Questions on a minibinder for an anti-sigma-factor antagonist

The target is an anti-sigma-factor antagonist from an unclassified gammaproteobacterium, possibly one domain of a longer protein.

Target sequence: MNRIRVKNDGNKISIAIQGDFTFDLNREFRETYQSCPAGAQFEIDLRQSDYMDSAGLGMLLQLRDYAGGDSARVTITGANETIRSVLEVANFHKLFTIR
Starting binder sequence: MRSRRRRDREFLLEAYGLLLKFYRYLERRVERIREEIERAGGRDRERRRPLRRKVRISKLLLRNARKEIREIEAELEALQ

Backbone model:
């Protein structure tokens, strides 16, 4: 049940993921960000996530659409080398800020 | 233990939608990268090399996503 932790500091919403970022997390992930204003600045913290699959990449795109599409401000932090390689190959640095 | 949890029709339709979203996005990105390779021409080898690598790996990701899409389509057919 503690797969997702949320911190809202007024202007930025940090969503920390514990475990694999895969499709079985989608409902909880979606409900988490849908409870936040669409125009908010989102930070997705993957420091405790070891793996992401194709559905996980789709989940990030879904969040971006919710957060404003081309106007969305979504940062991905803490990705390990495996996840970072997948994000780079998918060209997600053009859609997200990756730190 | 986890292999049987994805038989719910609604669950499969959500997974299908997400995979299609990713697949369509990556298709469009591959086309954009190929156009960038064409614009760079043969004289800018340093720019073209990383772009070609991205296209190659992106095609592998597309092949994997297409396989997953076909598997979900088959599961949805079986639930009809």
């Amino acid at each position: 049940m503690n797969r997702i932790r949320v911190k809202n500091d007024g202007n930025k919403i940090s969503i920390a993921i514990q475990g694999d970022f895969t499709f079985d997390l989608n409902r909880e992930f979606r409900e988490t960000y849908q409870s936040c204003p669409a125009g908010a600045q989102f930070e997705i913290d993957l420091r405790q996530s070891d793996y992401m699959d194709s559905a996980g990449l789709g989940m990030l795109l879904q969040l971006r659409d919710y957060a404003g599409g081309d106007s969305a401000r979504v940062t991905i932090t803490g990705a390990n080398e495996t996840i970072r390689s997948v994000l780079e190959v998918a060209n997600f640095h053009k859609l997200f800020t990756i730190r | 233990m986890r292999s049987r949890r994805r038989r719910d029709r609604e669950f499969l339709l959500e997974a299908y939608g997400l995979l299609l979203k990713f697949y369509r996005y990556l298709e469009r990105r591959v086309e954009r990268i190929r156009e960038e390779i064409e614009r760079a021409g043969g004289r800018d080898r340093e720019r073209r090399r990383p772009l070609r690598r991205k296209v190659r790996i992106s095609k592998l990701l597309l092949r994997n996503a297409r396989k997953e899409i076909r598997e979900i389509e088959a599961e949805l057919e079986a639930l009809q």

Every structure and every binding effect discussed here is computed; none of it has been measured.

1. Q: The starting design is our first baseline. On its helix 1, L19 packs against the target's S54, and F22 against S54 and L57. On helix 2, I57 sits against the target's V89. Is the triple mutant L19I, F22R, I57W a predicted gain-of-affinity variant?

A: No, it is predicted to reduce affinity. The model finds no placement it can trust, so there are no new contacts to read. One plausible contributor is F22R, which puts a charge where an aromatic ring sat among nonpolar neighbors, but three substitutions came together and none can be blamed alone. The baseline stays as it was.

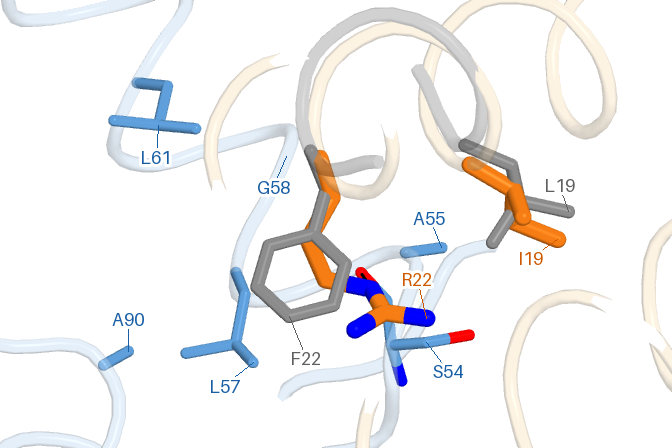
Close-up of L19I and F22R, with the old side chains in gray, the new ones in orange and target residues S54, A55, L57, G58, L61 and A90 in blue. Here and below, any dashes link polar atoms that lie close in one sampled model; the discussion ignores those that don't recur across predictions.

2. Q: Now one substitution on helix 2. The binder's L61 packs against the target's V89, one greasy side chain on another. Can you please tell me, is the L61H mutant predicted to be better, worse, or the same as the baseline for binding the target?

A: Worse, by the prediction. The mutant gets no dependable pose, so what H61 would touch is unknown. This time the substitution stands alone, so the drop belongs to it. Histidine is more polar than leucine and probably a poorer partner for valine. L61 stays.

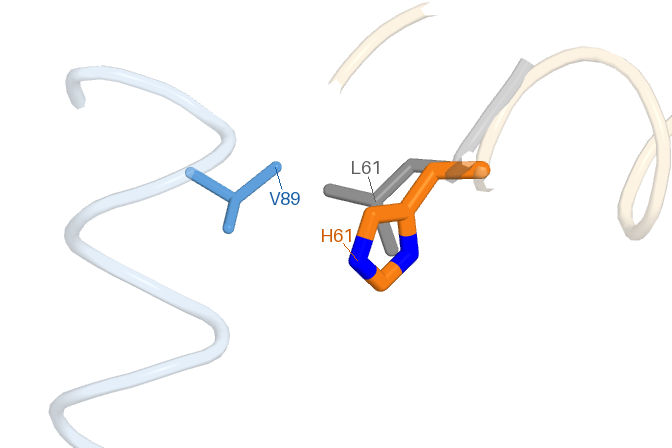
Close-up of L61H beside target residue V89.

3. Q: Back to helix 1. L19 packs on the target's S54. Y25 packs on L61, F92 and L95 and hydrogen-bonds to the backbone of A90. R29 only grazes A90 and N91. What would you expect if L19Y, Y25R and R29V were applied together and then tested against the target?

A: Expect roughly unchanged binding, says the model. Y19 now reaches the target's F23, A55 and G58. R25 hydrogen-bonds to the backbone of A90 and N91 and packs on L95, while V29 packs on N91. Elsewhere, the binder's E14 loses F23 and K21 loses Q62. Gains and losses may simply offset each other. The baseline does not change.

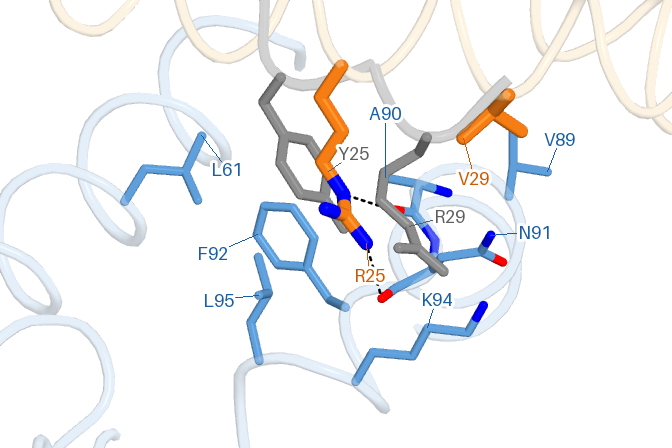
Close-up of Y25R and R29V, with target residues L61, V89, A90, N91, F92, K94 and L95.

4. Q: Helix 2 again, at I57, which packs on the target's V89. Leucine has the same atoms as isoleucine, branched differently. Does the I57L mutant bind the target less well than the baseline, as predicted?

A: No, it is predicted to bind far better. Yet L57 touches the same V89 that I57 did. Elsewhere, the binder's F22 gains the target's F92, and L18 gives up G58. The different branching may suit this spot, but the contacts do not account for so large a gain. I57L is carried forward, and the mutant becomes the baseline.

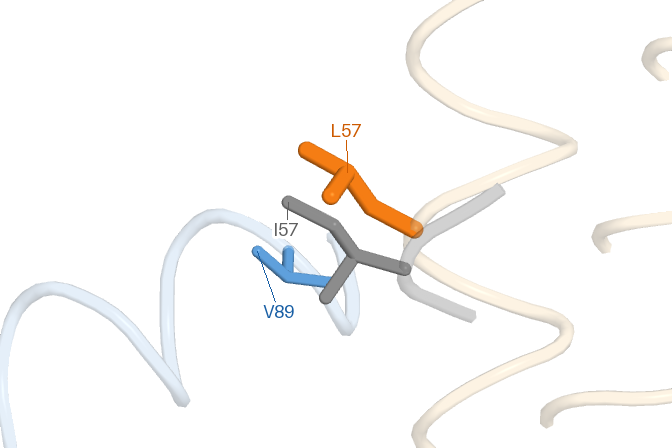
Close-up of I57L beside target residue V89.

5. Q: Next, a residue in the loop before helix 1. In the new baseline, R7 makes no lasting contact with the target. Would you be so kind as to tell me whether the R7S mutant is predicted to bind the target more tightly or more loosely than the baseline does?

A: Much more loosely, unfortunately, in the prediction. S7 touches nothing steadily either. The changes are elsewhere: the binder's E14 loses its salt bridge with the target's R27, and K21 loses its packing on Q62. R29 gains a hydrogen bond to N91, while E68 comes close to D53, a like charge. Any effect of R7 therefore looks indirect, and the contacts do not show how it works. R7 stays.

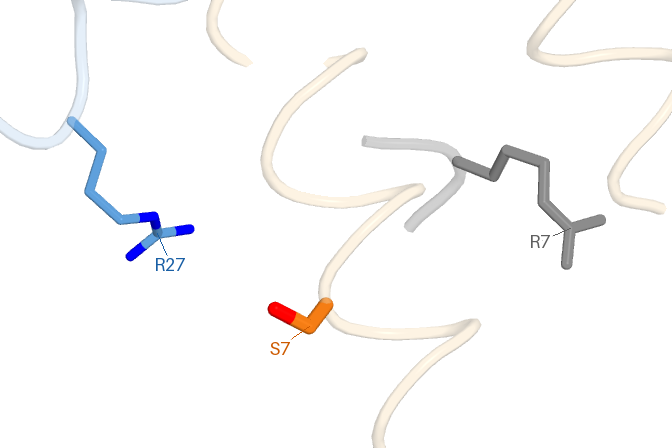
Close-up of R7S near target residue R27, with the old binder laid onto the new pose.

6. Q: Consider three substitutions at once: E14G on helix 1, with N64S and E68Q on helix 2. E14 packs on the target's F23 and forms a salt bridge with R27. N64 has no lasting contact, and E68 merely brushes S54 and A55. Is this a predicted gain-of-affinity mutant?

A: No, predicted affinity falls sharply. G14 only grazes the target's Q62, and S64 only grazes D53 and S54. Q68 does well on paper, hydrogen-bonding to D53 and to the backbone of A55, and R29 gains a bond to the backbone of V89. But F22 loses F92 and K54 loses its hydrogen bond to N91. Giving up the charge pair at E14 may contribute, though the three substitutions cannot be separated. None is kept.

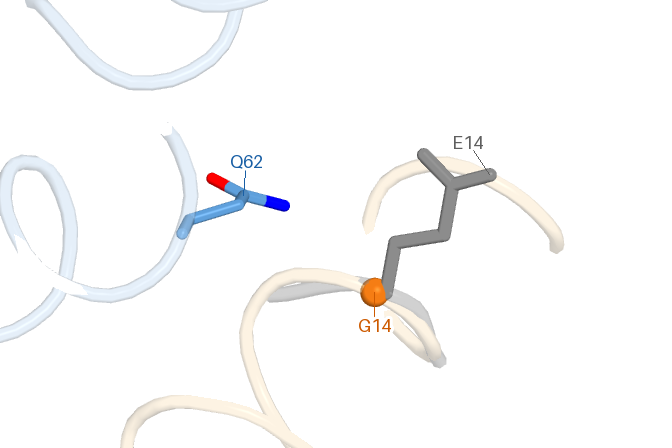
Close-up of E14G near target residue Q62, with the old binder laid onto the new pose.

7. Q: Y25 on helix 1 packs on the target's L61, F92 and L95 and hydrogen-bonds to the backbone of A90 and N91. Can you please tell me, is the single mutant Y25H predicted to be better, worse, or the same as the baseline?

A: Worse, as modelled. H25 still packs on L61 and F92 and still bonds to the backbone of A90, but it loses L95 and N91. The binder's L18 gains G58 and L26 gains A90, while E14 loses its salt bridge with R27 and F22 loses both L61 and F92. Histidine's smaller ring likely covers less of the target here. Y25 stays in the baseline.

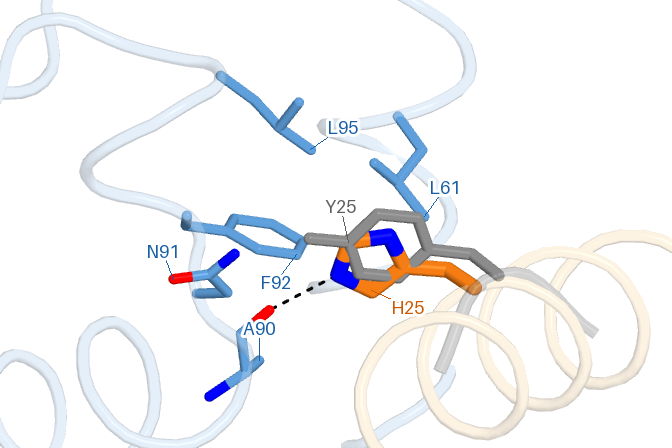
Close-up of Y25H, with target residues L61, A90, N91, F92 and L95.

8. Q: Three scattered positions now. R6, in the loop, has no lasting contact. E10 on helix 1 just grazes the target's R27. K54 on helix 2 packs on N91 and hydrogen-bonds to it. What would you expect if R6L, E10V and K54L were applied to the binder and then tested against the target?

A: Expect weaker binding, the prediction says. L6 and V10 touch nothing steadily, and L54 only skims V89. The salt bridge between the binder's E14 and the target's R27 also goes. Leucine cannot replace lysine's hydrogen bond to N91, which may be part of the cost, but the substitutions arrived together. The baseline is unchanged.

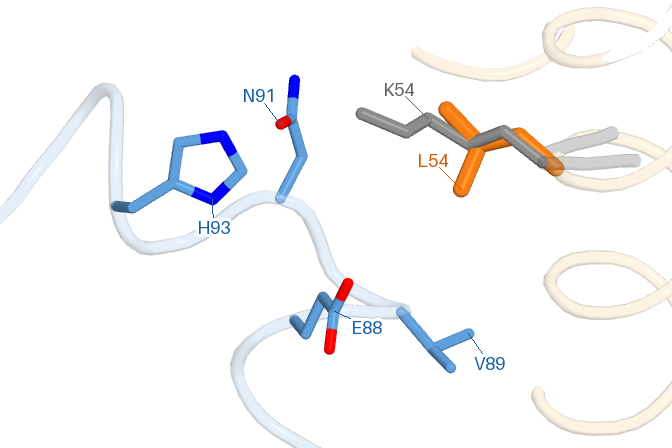
Close-up of K54L, with target residues E88, V89, N91 and H93.

9. Q: E68 on helix 2 lightly touches the target's S54 and A55, and the acidic D53 is next door. Does the E68R mutant, with its charge reversed, bind the target less well than the baseline, as predicted?

A: Yes, it is predicted to bind less well. You might hope that R68 would pair with D53, but it finds no steady partner at all. Elsewhere, F22 loses F92 and K54 loses its hydrogen bond to N91. Those losses fit the result, but why a change at 68 should cause them is not clear from the contacts. E68 stays.

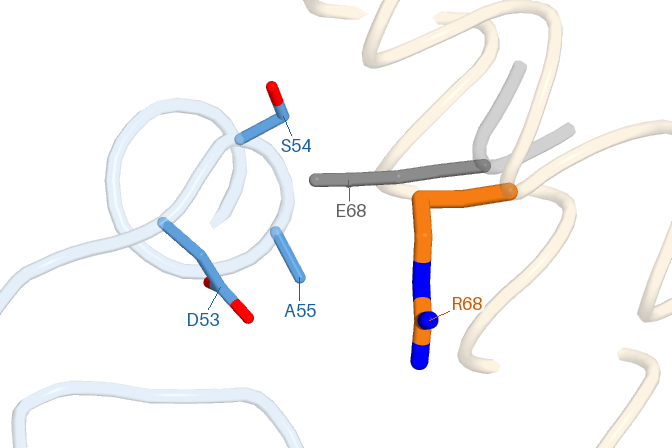
Close-up of E68R, with target residues D53, S54 and A55.

10. Q: F22 on helix 1 now packs on the target's S54, L57, L61, A90 and F92. On helix 2, L61 packs on V89 and A90, and E68 brushes S54 and A55. Would you be so kind as to tell me whether the mutant F22Y, L61V, E68M is predicted to bind more tightly or more loosely than the baseline?

A: Far more loosely, by the model's reckoning. It offers no pose worth interpreting. Tyrosine adds a polar hydroxyl to a mostly nonpolar pocket, and that may hurt, but valine and methionine changed alongside it and could matter as much. All three substitutions are dropped.

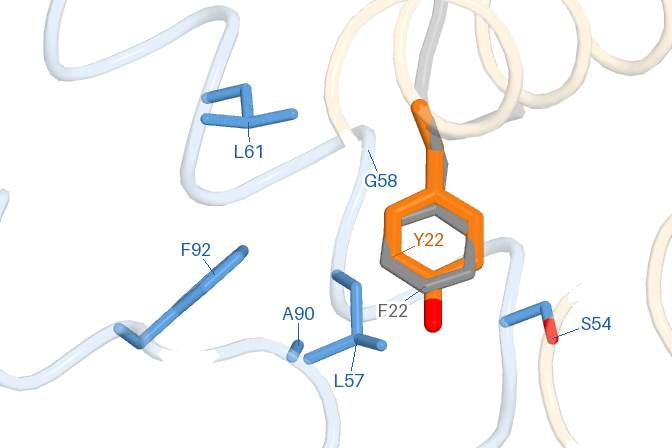
Close-up of F22Y, with target residues S54, L57, G58, L61, A90 and F92.

11. Q: Here is position 22 by itself. The same F22, with the same five target neighbors, becomes asparagine. Is F22N a predicted gain-of-affinity substitution?

A: No, it strongly reduces predicted affinity. Once more the model cannot settle the binder on the target. Because nothing else changed, the large loss can be assigned to this position. Asparagine is smaller and polar, and likely cannot fill the space a phenyl ring fills among L57, L61, A90 and F92. F22 stays.

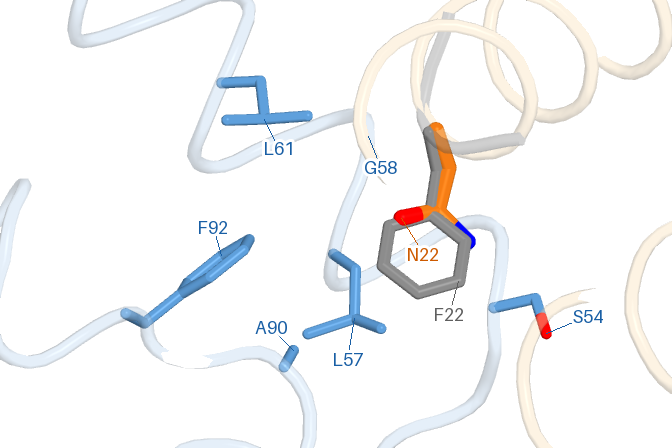
Close-up of F22N, with target residues S54, L57, G58, L61, A90 and F92.

12. Q: Take three helix 1 positions. E14 packs on the target's F23 and pairs with R27. K21 packs on L61 and Q62 and forms a salt bridge with D65. Y25 packs on L61, F92 and L95 and bonds to the backbone of A90 and N91. Can you please tell me, is the mutant E14G, K21M, Y25H predicted to be better, worse, or the same as the baseline?

A: Much worse, according to the prediction, with no pose firm enough to describe. Y25H alone gave a smaller predicted loss, so the other two substitutions probably add to it, separately or together. The trial does not say which. The baseline stands.

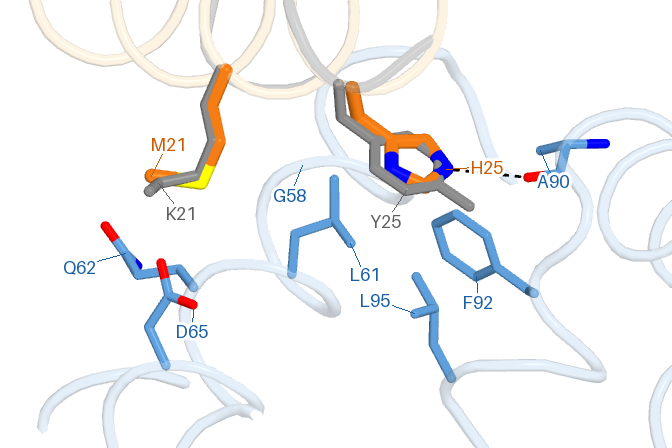
Close-up of K21M and Y25H, with target residues G58, L61, Q62, D65, A90, F92 and L95.

13. Q: L18 on helix 1 packs on the target's F23, N26, M59 and Q62. Y25 keeps the contacts just described, and L57 on helix 2 packs on V89. What would you expect if L18H, Y25N and L57D were applied to the binder and then tested against the target?

A: Expect much weaker binding, the model predicts. No credible arrangement emerges. An aspartate at 57 would set a charge against the target's V89, a likely mismatch, though the other two substitutions may share the blame. Nothing carries forward.

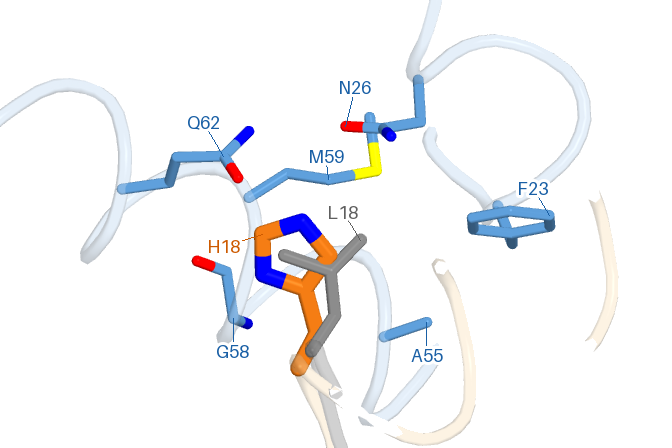
Close-up of L18H, laid onto the earlier design's pose, with target residues F23, N26, A55, G58, M59 and Q62.

14. Q: Now K21M and Y25H return, this time with L18G. The baseline's L18 packs on the target's F23, N26, M59 and Q62, K21 pairs with D65, and Y25 has its aromatic and backbone contacts. Does the mutant L18G, K21M, Y25H bind the target less well than the baseline, as predicted?

A: No, it is predicted to bind better. G18 barely meets G58 and Q62. M21 keeps L61 and Q62 without the salt bridge, and H25 keeps L61, F92, L95 and the backbone of A90. The binder's F11 gains D24 and N26, and E14's backbone now bonds to Q62, while E14 loses F23 and K54 loses N91. With less bulk at 18, the helix may settle closer to the target, but the gain belongs to the trio. All three substitutions enter the new baseline.

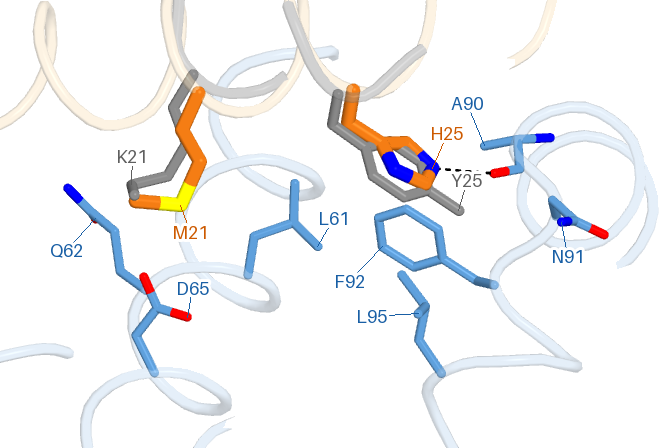
Close-up of K21M and Y25H, with target residues L61, Q62, D65, A90, N91, F92 and L95.

15. Q: Staying on helix 1, E10 grazes the target's R27, A15 packs on F23 and N26, and F22 sits among S54, L57, L61, A90 and F92. Would you be so kind as to tell me whether the mutant E10D, A15L, F22D is predicted to bind more tightly or more loosely than the baseline?

A: Far more loosely, in the computed ranking, and without a usable pose. An acidic side chain at 22 is a likely culprit, since it would place a charge in a largely nonpolar pocket. Still, E10D and A15L were present too. The baseline keeps its old residues.

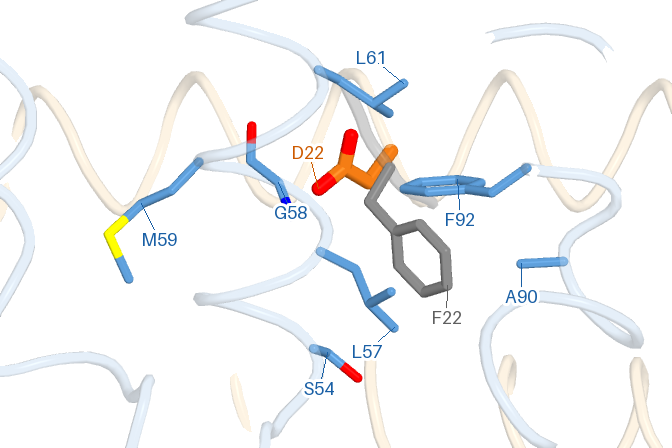
Close-up of F22D, laid onto the earlier design's pose, with target residues S54, L57, G58, M59, L61, A90 and F92.

16. Q: In the current baseline, the loop residue R7 does touch the target: it packs on F23 and forms a salt bridge with D24. R6 has no lasting contact, and A15 on helix 1 packs on F23 and N26. Is the mutant R6D, R7H, A15L a predicted gain-of-affinity variant?

A: No, predicted affinity drops a great deal, and the model commits to no pose. Histidine is mostly uncharged at neutral pH, so it would probably pair less well with D24. The larger leucine at 15 and the new acid at 6 remain possible causes as well. None of the three is adopted.

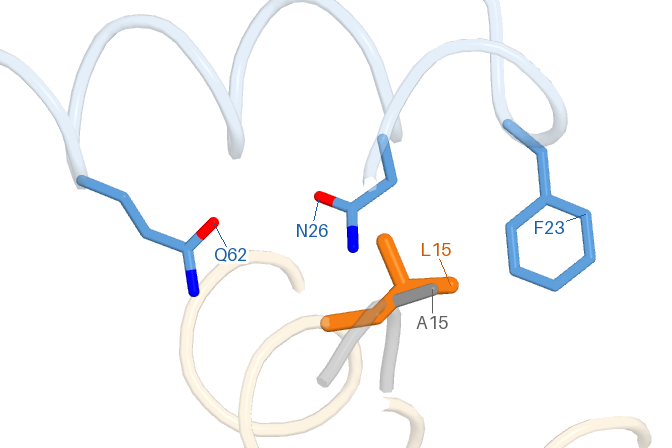
Close-up of A15L, with target residues F23, N26 and Q62.

17. Q: E14 now makes salt bridges with the target's R27 and R30, and its backbone bonds to Q62. E68 hydrogen-bonds to S54 and to the backbone of S54 and A55, yet sits near the like-charged D53. R6 touches nothing steadily. Can you please tell me, is the mutant R6E, E14G, E68Q predicted to be better, worse, or the same as the baseline?

A: About the same, by prediction. G14 keeps the backbone bond to Q62 but not the salt bridges, and Q68 bonds to D53. The binder's L61, through its backbone, and N64, through its side chain, gain hydrogen bonds to S54, while F11 loses D24 and F22 loses A90. Removing the like charge near D53 may help offset the lost salt bridges. The baseline is kept.

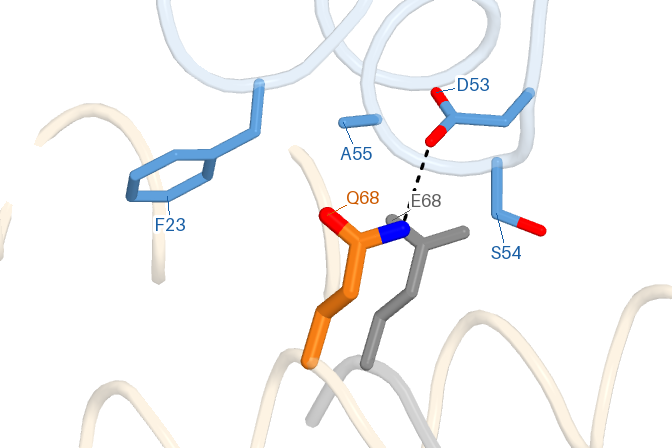
Close-up of E68Q, with target residues F23, D53, S54 and A55.

18. Q: Finally, a very small change on helix 1. A15 packs on the target's F23 and N26, and glycine would remove its only side-chain carbon. What would you expect if A15G were applied to the binder and then tested against the target?

A: Expect stronger binding, on the model's prediction. G15 itself only skims F23 and N26. Its neighbors do more: L19 gains F23, while L26 and L61 both gain A90. In exchange, F11 loses N26 and E14's backbone loses Q62. The smaller residue may let the surrounding leucines pack better. A15G is carried forward.

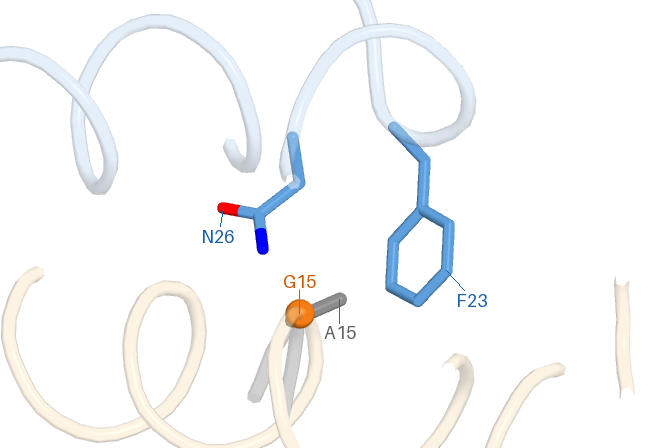
Close-up of A15G, with target residues F23 and N26.

The overall best is therefore the last mutant, which combines I57L, L18G, K21M, Y25H and A15G. It is predicted to bind far better than the starting design.

Final binder sequence: MRSRRRRDREFLLEGYGGLLMFYRHLERRVERIREEIERAGGRDRERRRPLRRKVRLSKLLLRNARKEIREIEAELEALQ

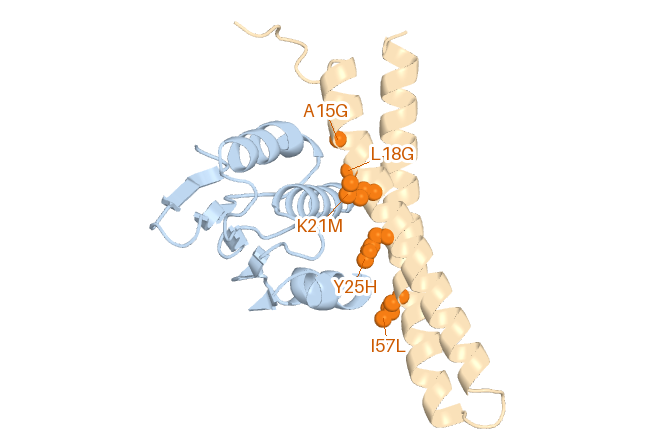
The whole final complex, with the target in pale blue, the binder in pale orange and the side chains that differ from the start shown as orange spheres.

So what does this target want from a binder, as far as the predictions go? At its center they favor a phenylalanine at 22, set among the target's S54, L57, L61, A90 and F92. Asparagine there was costly on its own, and arginine, tyrosine and aspartate all appeared in mutants that ranked lower. On helix 2, they favor leucine at 57 and 61, facing V89 and its neighbors. Isoleucine at 57 and histidine at 61 each ranked lower in single swaps.

Along helix 1, small residues are favored at 15 and 18, where glycine seems to let nearby side chains do the packing. The evidence is cleaner at 15, since L18G was tested only in company. Methionine at 21 and histidine at 25 also belong to that trio: Y25H alone was predicted to hurt, so neither should be treated as a general rule.

At the edges, charge matters. The predictions favor keeping R7, which faces D24 in the final model. E14 pairs with R27 and R30, but its replacement by glycine came out neutral in one mixture and poor in two others, so its value is less certain. E68 is best left alone for now: arginine ranked lower, and glutamine showed no clear benefit in mixtures. Above all, the predictions advise against putting polar or charged side chains into the nonpolar pocket around position 22.